# Editing an antibody Fv against glutaredoxin

Target, a Bacillaceae glutaredoxin: MKNVKLYTQPACPPCEFVKNYFQMHEITYELLNIKENTAARNELINEHQSMSTPTIVIDGEVIIGFEKERIDELLEITS

Starting Fv, numbered sequentially along each chain: VH: EVKLVESGGGLVQPGGSLRLACATSGFTFSDYLMSWVRQPPGKALEWLGFILTESFGETTEYSASVKGRFTISRDNSQSSLYLQMNTLRAEDSATYYCARGGKYPILSFDYWGQGTLVTVSA VL: DIVMTQSPSSLAVSAGEKVTMNCKSSQSLLGSDSGKNSLAWYQQKPGQSPKLLIYWASTRASGVPDRFTGSGSGTDFALTISSVQAEDLAVYYCKQDYIPLTFGGGTKLEIK

Computed backbone of the complex, before any changes:
Amino acid sequence: MKNVKLYTQPACPPCEFVKNYFQMHEITYELLNIKENTAARNELINEHQSMSTPTIVIDGEVIIGFEKERIDELLEITS
Amino acid sequence: EVKLVESGGGLVQPGGSLRLACATSGFTFSDYLMSWVRQPPGKALEWLGFILTESFGETTEYSASVKGRFTISRDNSQSSLYLQMNTLRAEDSATYYCARGGKYPILSFDYWGQGTLVTVSA
Amino acid sequence: DIVMTQSPSSLAVSAGEKVTMNCKSSQSLLGSDSGKNSLAWYQQKPGQSPKLLIYWASTRASGVPDRFTGSGSGTDFALTISSVQAEDLAVYYCKQDYIPLTFGGGTKLEIK
């Protein structure tokens, strides 16, 4: 079981794409809305050095944006 | 060369308003988090807030001391940062600096302007 | 809010001497995921704006001389100047990077 975090914000079409991708592949993840949640914003900026959504963290590995090949590798998704 | 130049400081009465500007050059302004920091005469630096990039909807954060009274905005087409200060108080008297966030880490302010002085006095 | 306490508030030394100044945070600045301490040091010379010296507690910013060394982790941090020079006359501030950002009260370094 991978520890997956997805950092999002409202009005973010790429974020919705990632949500749909994870749902399609039955990936369990923690959804973190940086607009509503200051702790999530602190994590994104300070722990992950990202100013972009979507940002995906898989077992501590930070992926900025939707990098499909990297995500598939870390989540062991085959297609 | 990276440059940040503040302007708009001056003398203002308590309860008044003032708008500061920070003109930038020498870098791609739209790529950077930008921040305002102030320093009362002879006192420590105080962080006021920052504004994120357009990809984050230009989301802002503020210190408790100015939240609700000050508004940070940016105009990427003019490479400029702004601070709208409303309901000014004597304790808001300070030199106001704009600062650029870094790339790695983001919140290391690697370039600063020379500051603009705001004096709030009856 | 994370409170940053610097000590001493001021000190005076002769050129060539080693100095150490301290910064203590009210909460740990060590990131559990990154392993980085979200702590920076800034130098402000008389009449000038601040200049970034150190980030992540111990990494020197570009162009900062080797005599400046940052150390510490968690809640206790130090800035050391191994051989103080006349141009090091300044107030030194620590800053923590968790929102809301806070500065310490500063340490004023004077050269005799």
């Amino acid at each position: 079981m991978k520890n997956v975090k997805l950092y999002t914000q409202p009005a973010c079409p790429p974020c919705e794409f990632v949500k749909n991708y994870f749902q399609m592949h039955e990936i369990t993840y923690e959804l973190l809305n940086i607009k509503e949640n200051t702790a999530a914003r602190n994590e994104l900026i300070n722990e992950h050095q990202s100013m972009s959504t979507p940002t995906i963290v898989i077992d501590g590995e930070v992926i900025i944006g939707f990098e499909k090949e990297r995500i598939d590798e870390l989540l062991e998704i085959t297609s | 060369e990276v440059k940040l130049v503040e302007s708009g400081g001056g003398l203002v009465q308590p309860g008044g308003s003032l708008r500061l500007a920070c003109a930038t050059s020498g870098f791609t302004f739209s790529d950077y988090l930008m921040s305002w920091v102030r320093q009362p005469p002879g006192k420590a630096l105080e962080w006021l807030g920052f504004i994120l990039t357009e990809s984050f909807g230009e989301t802002t954060e503020y210190s408790a001391s100015v939240k609700g009274r000050f508004t940070i905005s940016r105009d990427n087409s003019q490479s400029s940062l702004y601070l709208q200060m409303n309901t000014l108080r004597a304790e808001d008297s300070a030199t106001y600096y704009c600062a650029r966030g870094g790339k790695y880490p983001i919140l290391s302010f690697d370039y600063w302007g020379q500051g603009t002085l705001v004096t709030v006095s009856a | 809010d994370i409170v940053m306490t610097q000590s001493p508030s001021s000190l005076a030394v002769s050129a060539g001497e080693k100095v150490t100044m301290n910064c203590k945070s009210s909460q740990s600045l060590l990131g559990s995921d990154s392993g980085k301490n979200s702590l920076a040091w800034y130098q402000q010379k008389p009449g000038q704006s601040p200049k970034l010296l150190i980030y992540w507690a111990s990494t020197r910013a570009s162009g900062v001389p080797d005599r400046f060394t940052g150390s510490g982790s968690g809640t206790d941090f130090a800035l050391t100047i191994s051989s103080v020079q006349a141009e090091d006359l300044a107030v030194y501030y620590c800053k923590q990077d968790y929102i809301p950002l806070t500065f310490g009260g500063g340490t004023k370094l004077e050269i005799k």

All structures and binding outcomes here are computed predictions, and none comes from an experiment.

## Light-chain D33L

How does leucine fare at this CDR-L1 position?

Prediction: The edit is tolerated, with no gain, so the starting design remains the parent, the best design so far. Leucine removes a like-charge pairing with target Glu47, keeps the backbone hydrogen bond to it, and trades packing on His48 for Glu43. These effects may cancel.

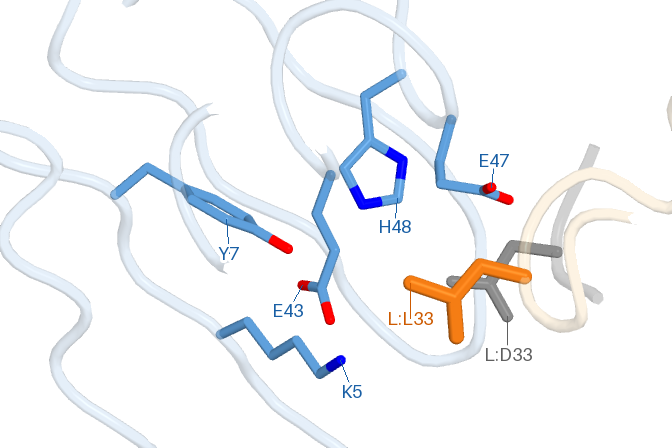
Light-chain D33L near target Glu43, Glu47 and His48, with the old side chain gray, the new one orange and target residues blue. These views use one predicted model apiece and draw its polar contacts as dashes; only those that persist from model to model count as bonds in the text.

## Heavy-chain I106T

What does threonine do in CDR-H3?

Prediction: Predicted affinity is lower. Ile106 packs against target Ile45, Gln49, Ser50 and Met51, with a backbone hydrogen bond to Gln49. Smaller, more polar threonine keeps only Ile45 and Met51, suggesting that it underfills the site.

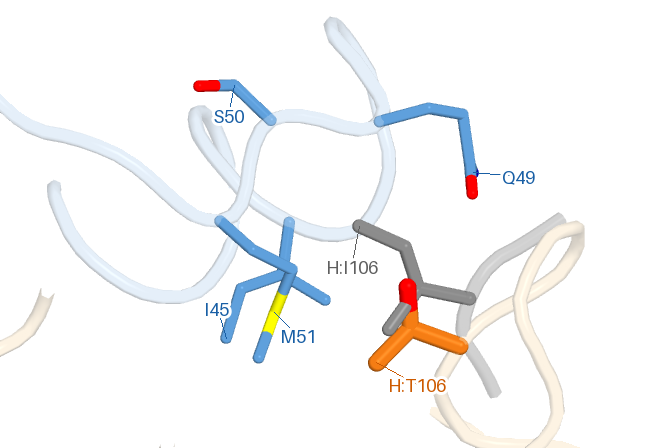
Heavy-chain I106T beside target Ile45, Gln49, Ser50 and Met51.

## Heavy-chain D31W + L33F + L107T, light-chain G31K

What follows from editing these loops together?

Prediction: The combination is predicted to be severely damaging. In the parent, heavy-chain Leu33 and Leu107 pack on target Met51 and Ile45 respectively, while the other edited residues only graze the target. The candidate has no reliable pose, and no single edit can be blamed.

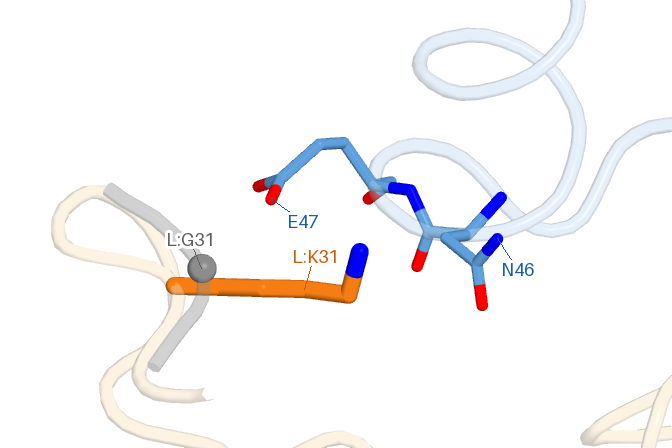
Light-chain G31K, overlaid on the parent's pose, near target Asn46 and Glu47.

## Light-chain D97S

How does serine compare with aspartate in CDR-L3?

Prediction: Predicted affinity is essentially unchanged, and the parent stays. The backbone hydrogen bond to target Asn46 fades to a faint contact, so it seems dispensable. Light-chain Asp33 also loses its contacts with target Glu47.

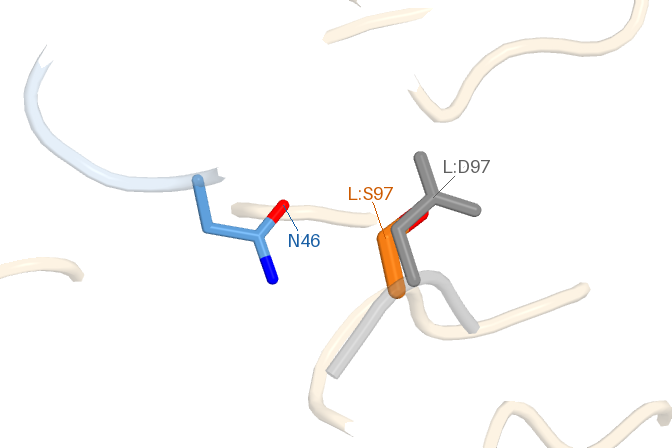
Light-chain D97S beside target Asn46.

## Heavy-chain L52V

What happens with a shorter side chain here in CDR-H2?

Prediction: Predicted affinity is higher, and this candidate becomes the parent. Leucine only brushed target Ile45 and Met51, whereas valine packs on Met51. Heavy-chain Phe56 gains target Arg41 and Ile45, and heavy-chain Leu107 gains Asn46. The compact valine may let the loops settle closer, outweighing some lost hydrogen bonds.

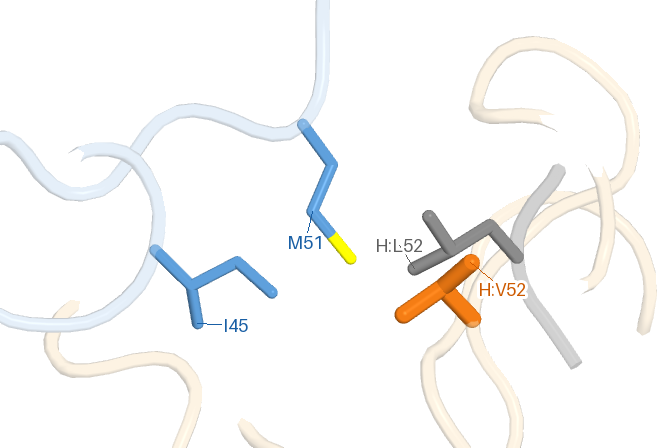
Heavy-chain L52V beside target Ile45 and Met51.

## Heavy-chain V52L + I106G, light-chain G31I + D97M

How does the new parent respond to this set?

Prediction: Predicted affinity is far lower, and no pose is convincing. The set undoes Val52 and removes the Ile106 side chain, both of which packed on target Met51. That is a plausible cause, but it cannot be separated from the light-chain edits.

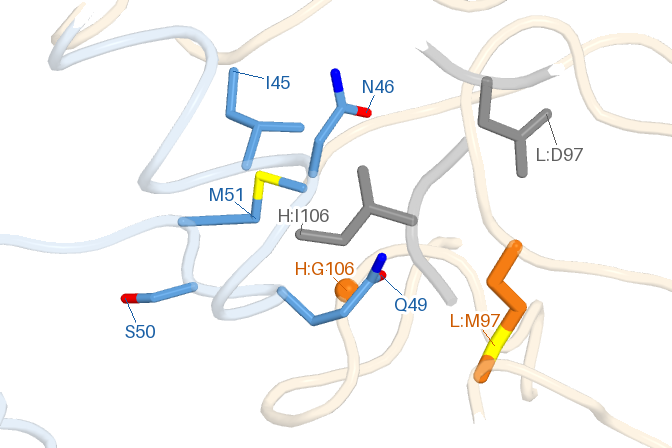
Heavy-chain I106G and light-chain D97M with target Ile45, Asn46, Gln49, Ser50 and Met51.

## Light-chain G31S

What does adding a hydroxyl to CDR-L1 do?

Prediction: The edit is predicted to be damaging. Glycine hardly contacted target Glu47, and serine hydrogen-bonds to it, but light-chain Ser34 loses a hydrogen bond to that same residue. One bond replaces another, perhaps at a cost to the loop's shape.

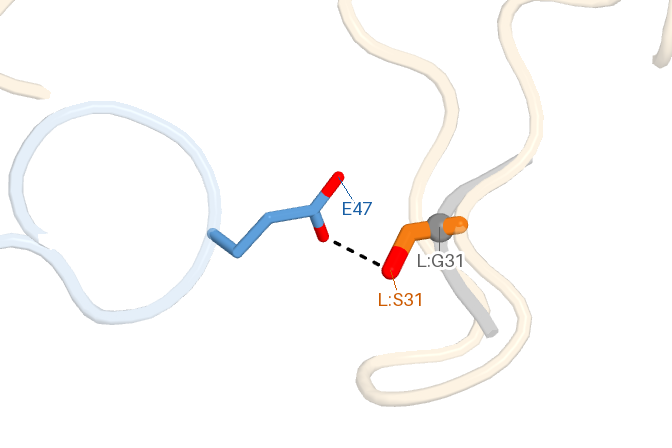
Light-chain G31S beside target Glu47.

## Light-chain I99T

How does threonine compare with isoleucine in CDR-L3?

Prediction: Threonine is predicted to be advantageous and joins Val52 in the parent. Both residues pack on target Asn42, so the contacts do not explain the gain. A small polar group may simply suit this polar helix surface.

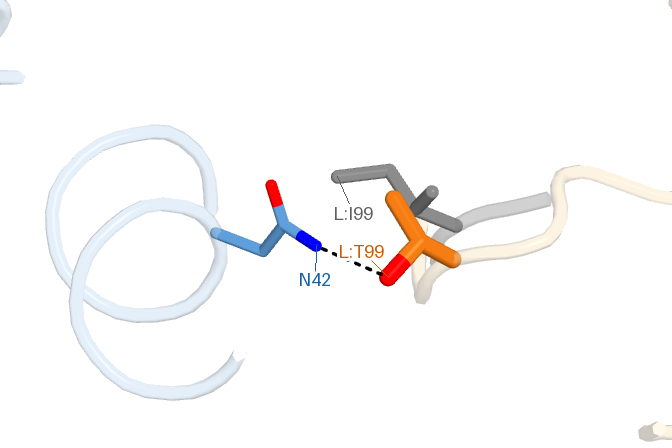
Light-chain I99T beside target Asn42.

## Light-chain D33R

What does reversing this CDR-L1 charge do?

Prediction: Predicted affinity is lower. In the current parent, Asp33 forms a salt bridge with target Lys5 and packs on His48. Arginine loses both and only skims target Asp59 and Gly60, while light-chain Ser34 loses its hydrogen bonds to Glu47. A positive charge probably sits poorly near Lys5.

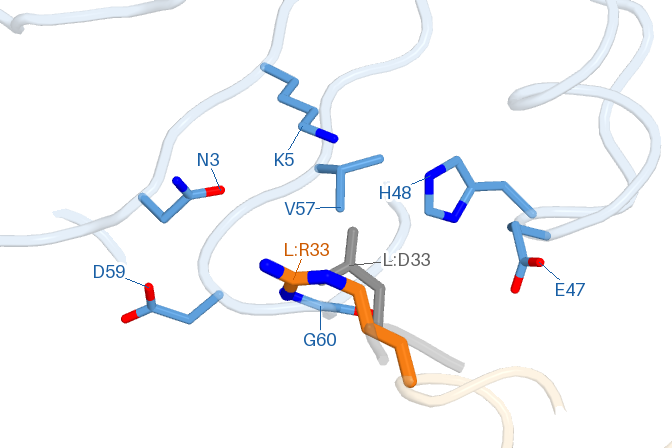
Light-chain D33R with target Lys5, Glu47, His48, Asp59 and Gly60.

## Light-chain W56L

What happens when leucine replaces this CDR-L2 ring?

Prediction: Predicted affinity drops sharply. Tryptophan packed on target Gln49, while leucine makes no lasting contact. The pose shifts, and heavy-chain Glu61 loses its salt bridge with target Arg41. The broad ring may help orient the whole antibody.

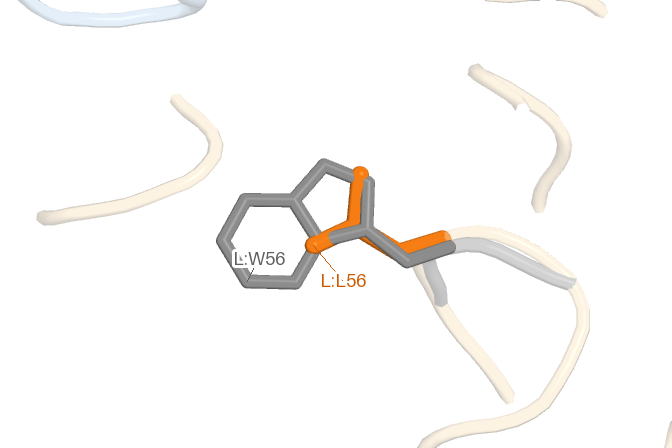
Light-chain W56L, with the old binder overlaid on the new pose and no target residue near enough to draw.

## Heavy-chain F56Q

How does a polar amide fare in CDR-H2?

Prediction: It is predicted to be highly damaging. Phe56 packs against target Ile34, Arg41, Leu44, Ile45, Met51 and Ser52, a largely hydrophobic patch. Glutamine retains only Met51 and Ser52, probably because it lacks the ring's nonpolar surface.

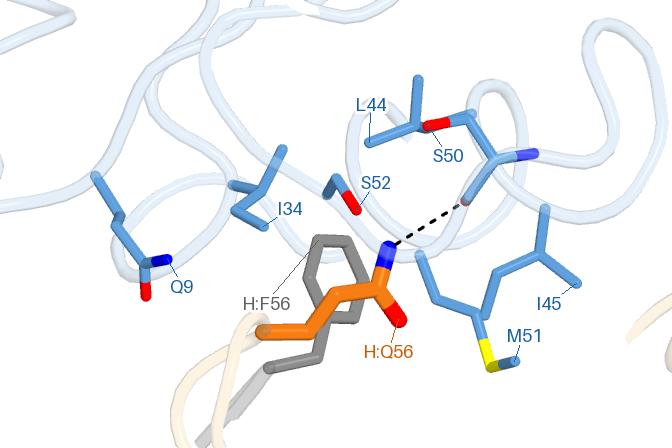
Heavy-chain F56Q with target Ile34, Leu44, Ile45, Met51 and Ser52.

## Light-chain D33L

What does this edit do on the current parent?

Prediction: This time predicted affinity is lower. Leucine packs on target Glu43, Glu47 and His48, but it now replaces a salt bridge with Lys5 that the starting design lacked. This likely explains why the same edit was tolerated earlier.

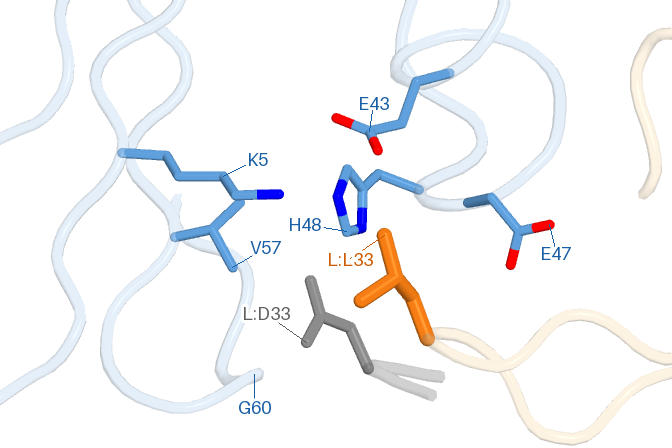
Light-chain D33L with target Lys5, Glu43, Glu47 and His48.

## Heavy-chain L33I

What does moving a methyl branch do in CDR-H1?

Prediction: Predicted affinity is much lower. Both isomers pack on target Ile45 and Met51, so their own contacts do not explain the loss. Heavy-chain Val52, however, loses Met51, hinting that isoleucine's branch near the backbone disturbs the surrounding fit.

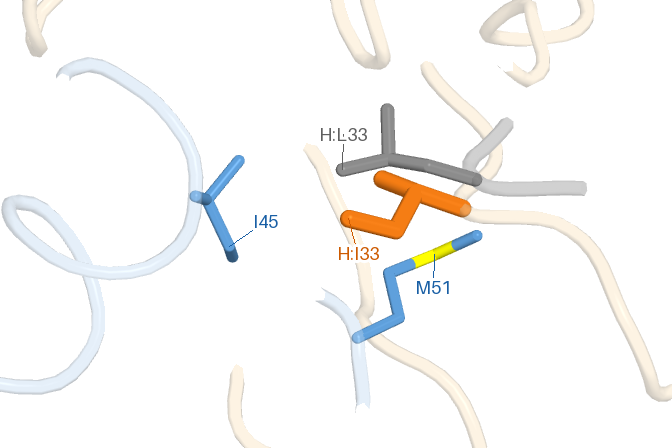
Heavy-chain L33I beside target Ile45 and Met51.

## Heavy-chain F56L + I106Y, light-chain S34K + D97N

How do these edits fare across both chains?

Prediction: Together they are predicted to be damaging. Leu56 keeps its predecessor's contacts except target Arg41, Tyr106 keeps them all, and Asn97 stays marginal. Lys34 loses serine's hydrogen bonds to target Glu47, and light-chain Asp33 loses its salt bridge with target Lys5. These polar losses may matter, though no edit is isolated.

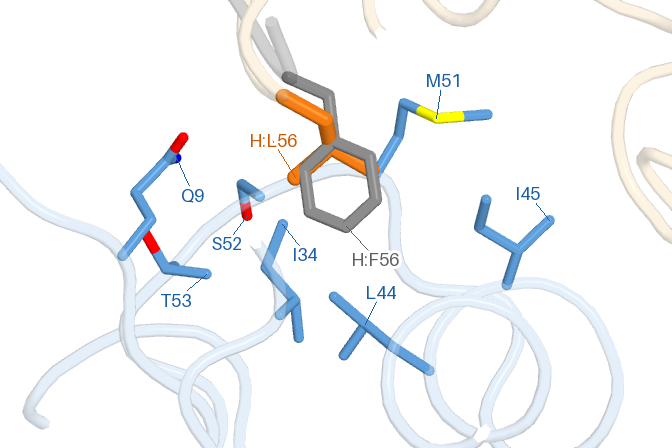
Heavy-chain F56L with target Ile34, Leu44, Ile45, Met51 and Ser52.

## Light-chain T99H

What does histidine do at this CDR-L3 position?

Prediction: Predicted affinity falls. Threonine packed on target Asn42, but histidine finds no stable partner. With isoleucine also behind threonine, the site appears to prefer a small polar side chain over polarity alone.

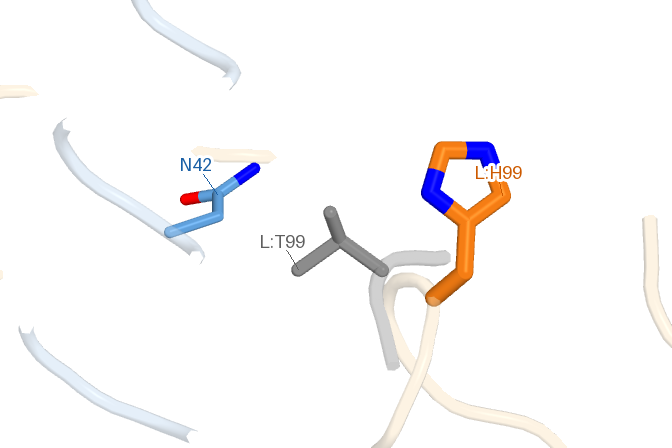
Light-chain T99H near target Asn42.

## Heavy-chain S108T, light-chain S32Y + D97M + Y98R

What comes of this set in CDR-H3, CDR-L1 and CDR-L3?

Prediction: The combination is predicted to be advantageous and is carried forward. Ser32 barely reached target Glu47, whereas Tyr32 packs on and hydrogen-bonds to both Glu43 and Glu47. Met97 replaces a faint contact with target Asn46 by packing and a backbone hydrogen bond to Gln49. Thr108 stays off the target, and Arg98 remains peripheral.

Elsewhere, heavy-chain Tyr104 gains target Val62 and Ile64, while heavy-chain Glu61 loses its salt bridge with Arg41. Tyr32 and Met97 are plausible contributors, but the credit belongs to the set.

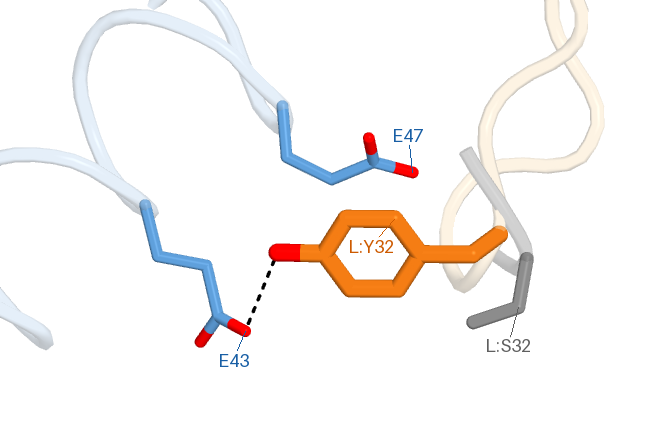
Light-chain S32Y beside target Glu43 and Glu47.

## The resulting design

The best design carries heavy-chain L52V + S108T and light-chain S32Y + D97M + Y98R + I99T. Its predicted affinity is far higher than the starting design's, and its interface is modelled with confidence.

Final sequence: VH: EVKLVESGGGLVQPGGSLRLACATSGFTFSDYLMSWVRQPPGKALEWLGFIVTESFGETTEYSASVKGRFTISRDNSQSSLYLQMNTLRAEDSATYYCARGGKYPILTFDYWGQGTLVTVSA VL: DIVMTQSPSSLAVSAGEKVTMNCKSSQSLLGYDSGKNSLAWYQQKPGQSPKLLIYWASTRASGVPDRFTGSGSGTDFALTISSVQAEDLAVYYCKQMRTPLTFGGGTKLEIK

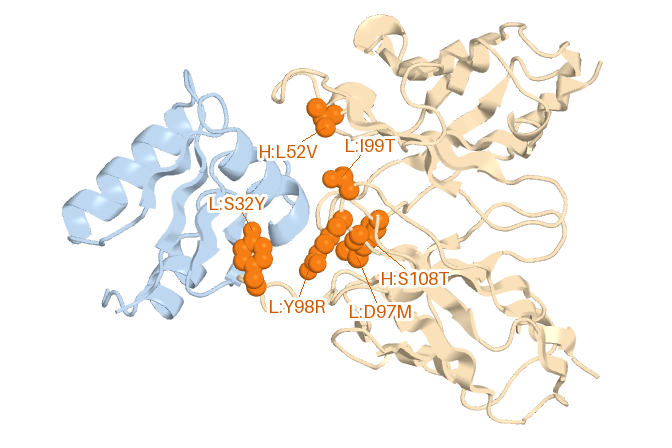
The final complex, with the target pale blue, the binder pale orange and side chains that differ from the start as orange spheres.

## What this target wants from a binder

The predictions favor closely fitted nonpolar side chains around target Met51, Ile45 and Leu44: heavy-chain Leu33, compact Val52, aromatic Phe56 and Ile106. Target Gln49 is another focus, met by heavy-chain Tyr104 through Leu107 and by light-chain Trp56 and Met97, through packing and backbone hydrogen bonds.

Along the target's polar helix, they favor light-chain hydrogen-bonding groups: Ser34 at Glu47, small Thr99 near Asn42 and Asn46 and, as part of a combined change, Tyr32 at Glu43. Light-chain position 33 is best left acidic once it reaches target Lys5.

They argue against smaller polar residues at heavy-chain 56 and 106, isoleucine at heavy-chain 33, loss of the ring at light-chain 56, arginine at light-chain 33, histidine at light-chain 99 and serine in place of light-chain Gly31.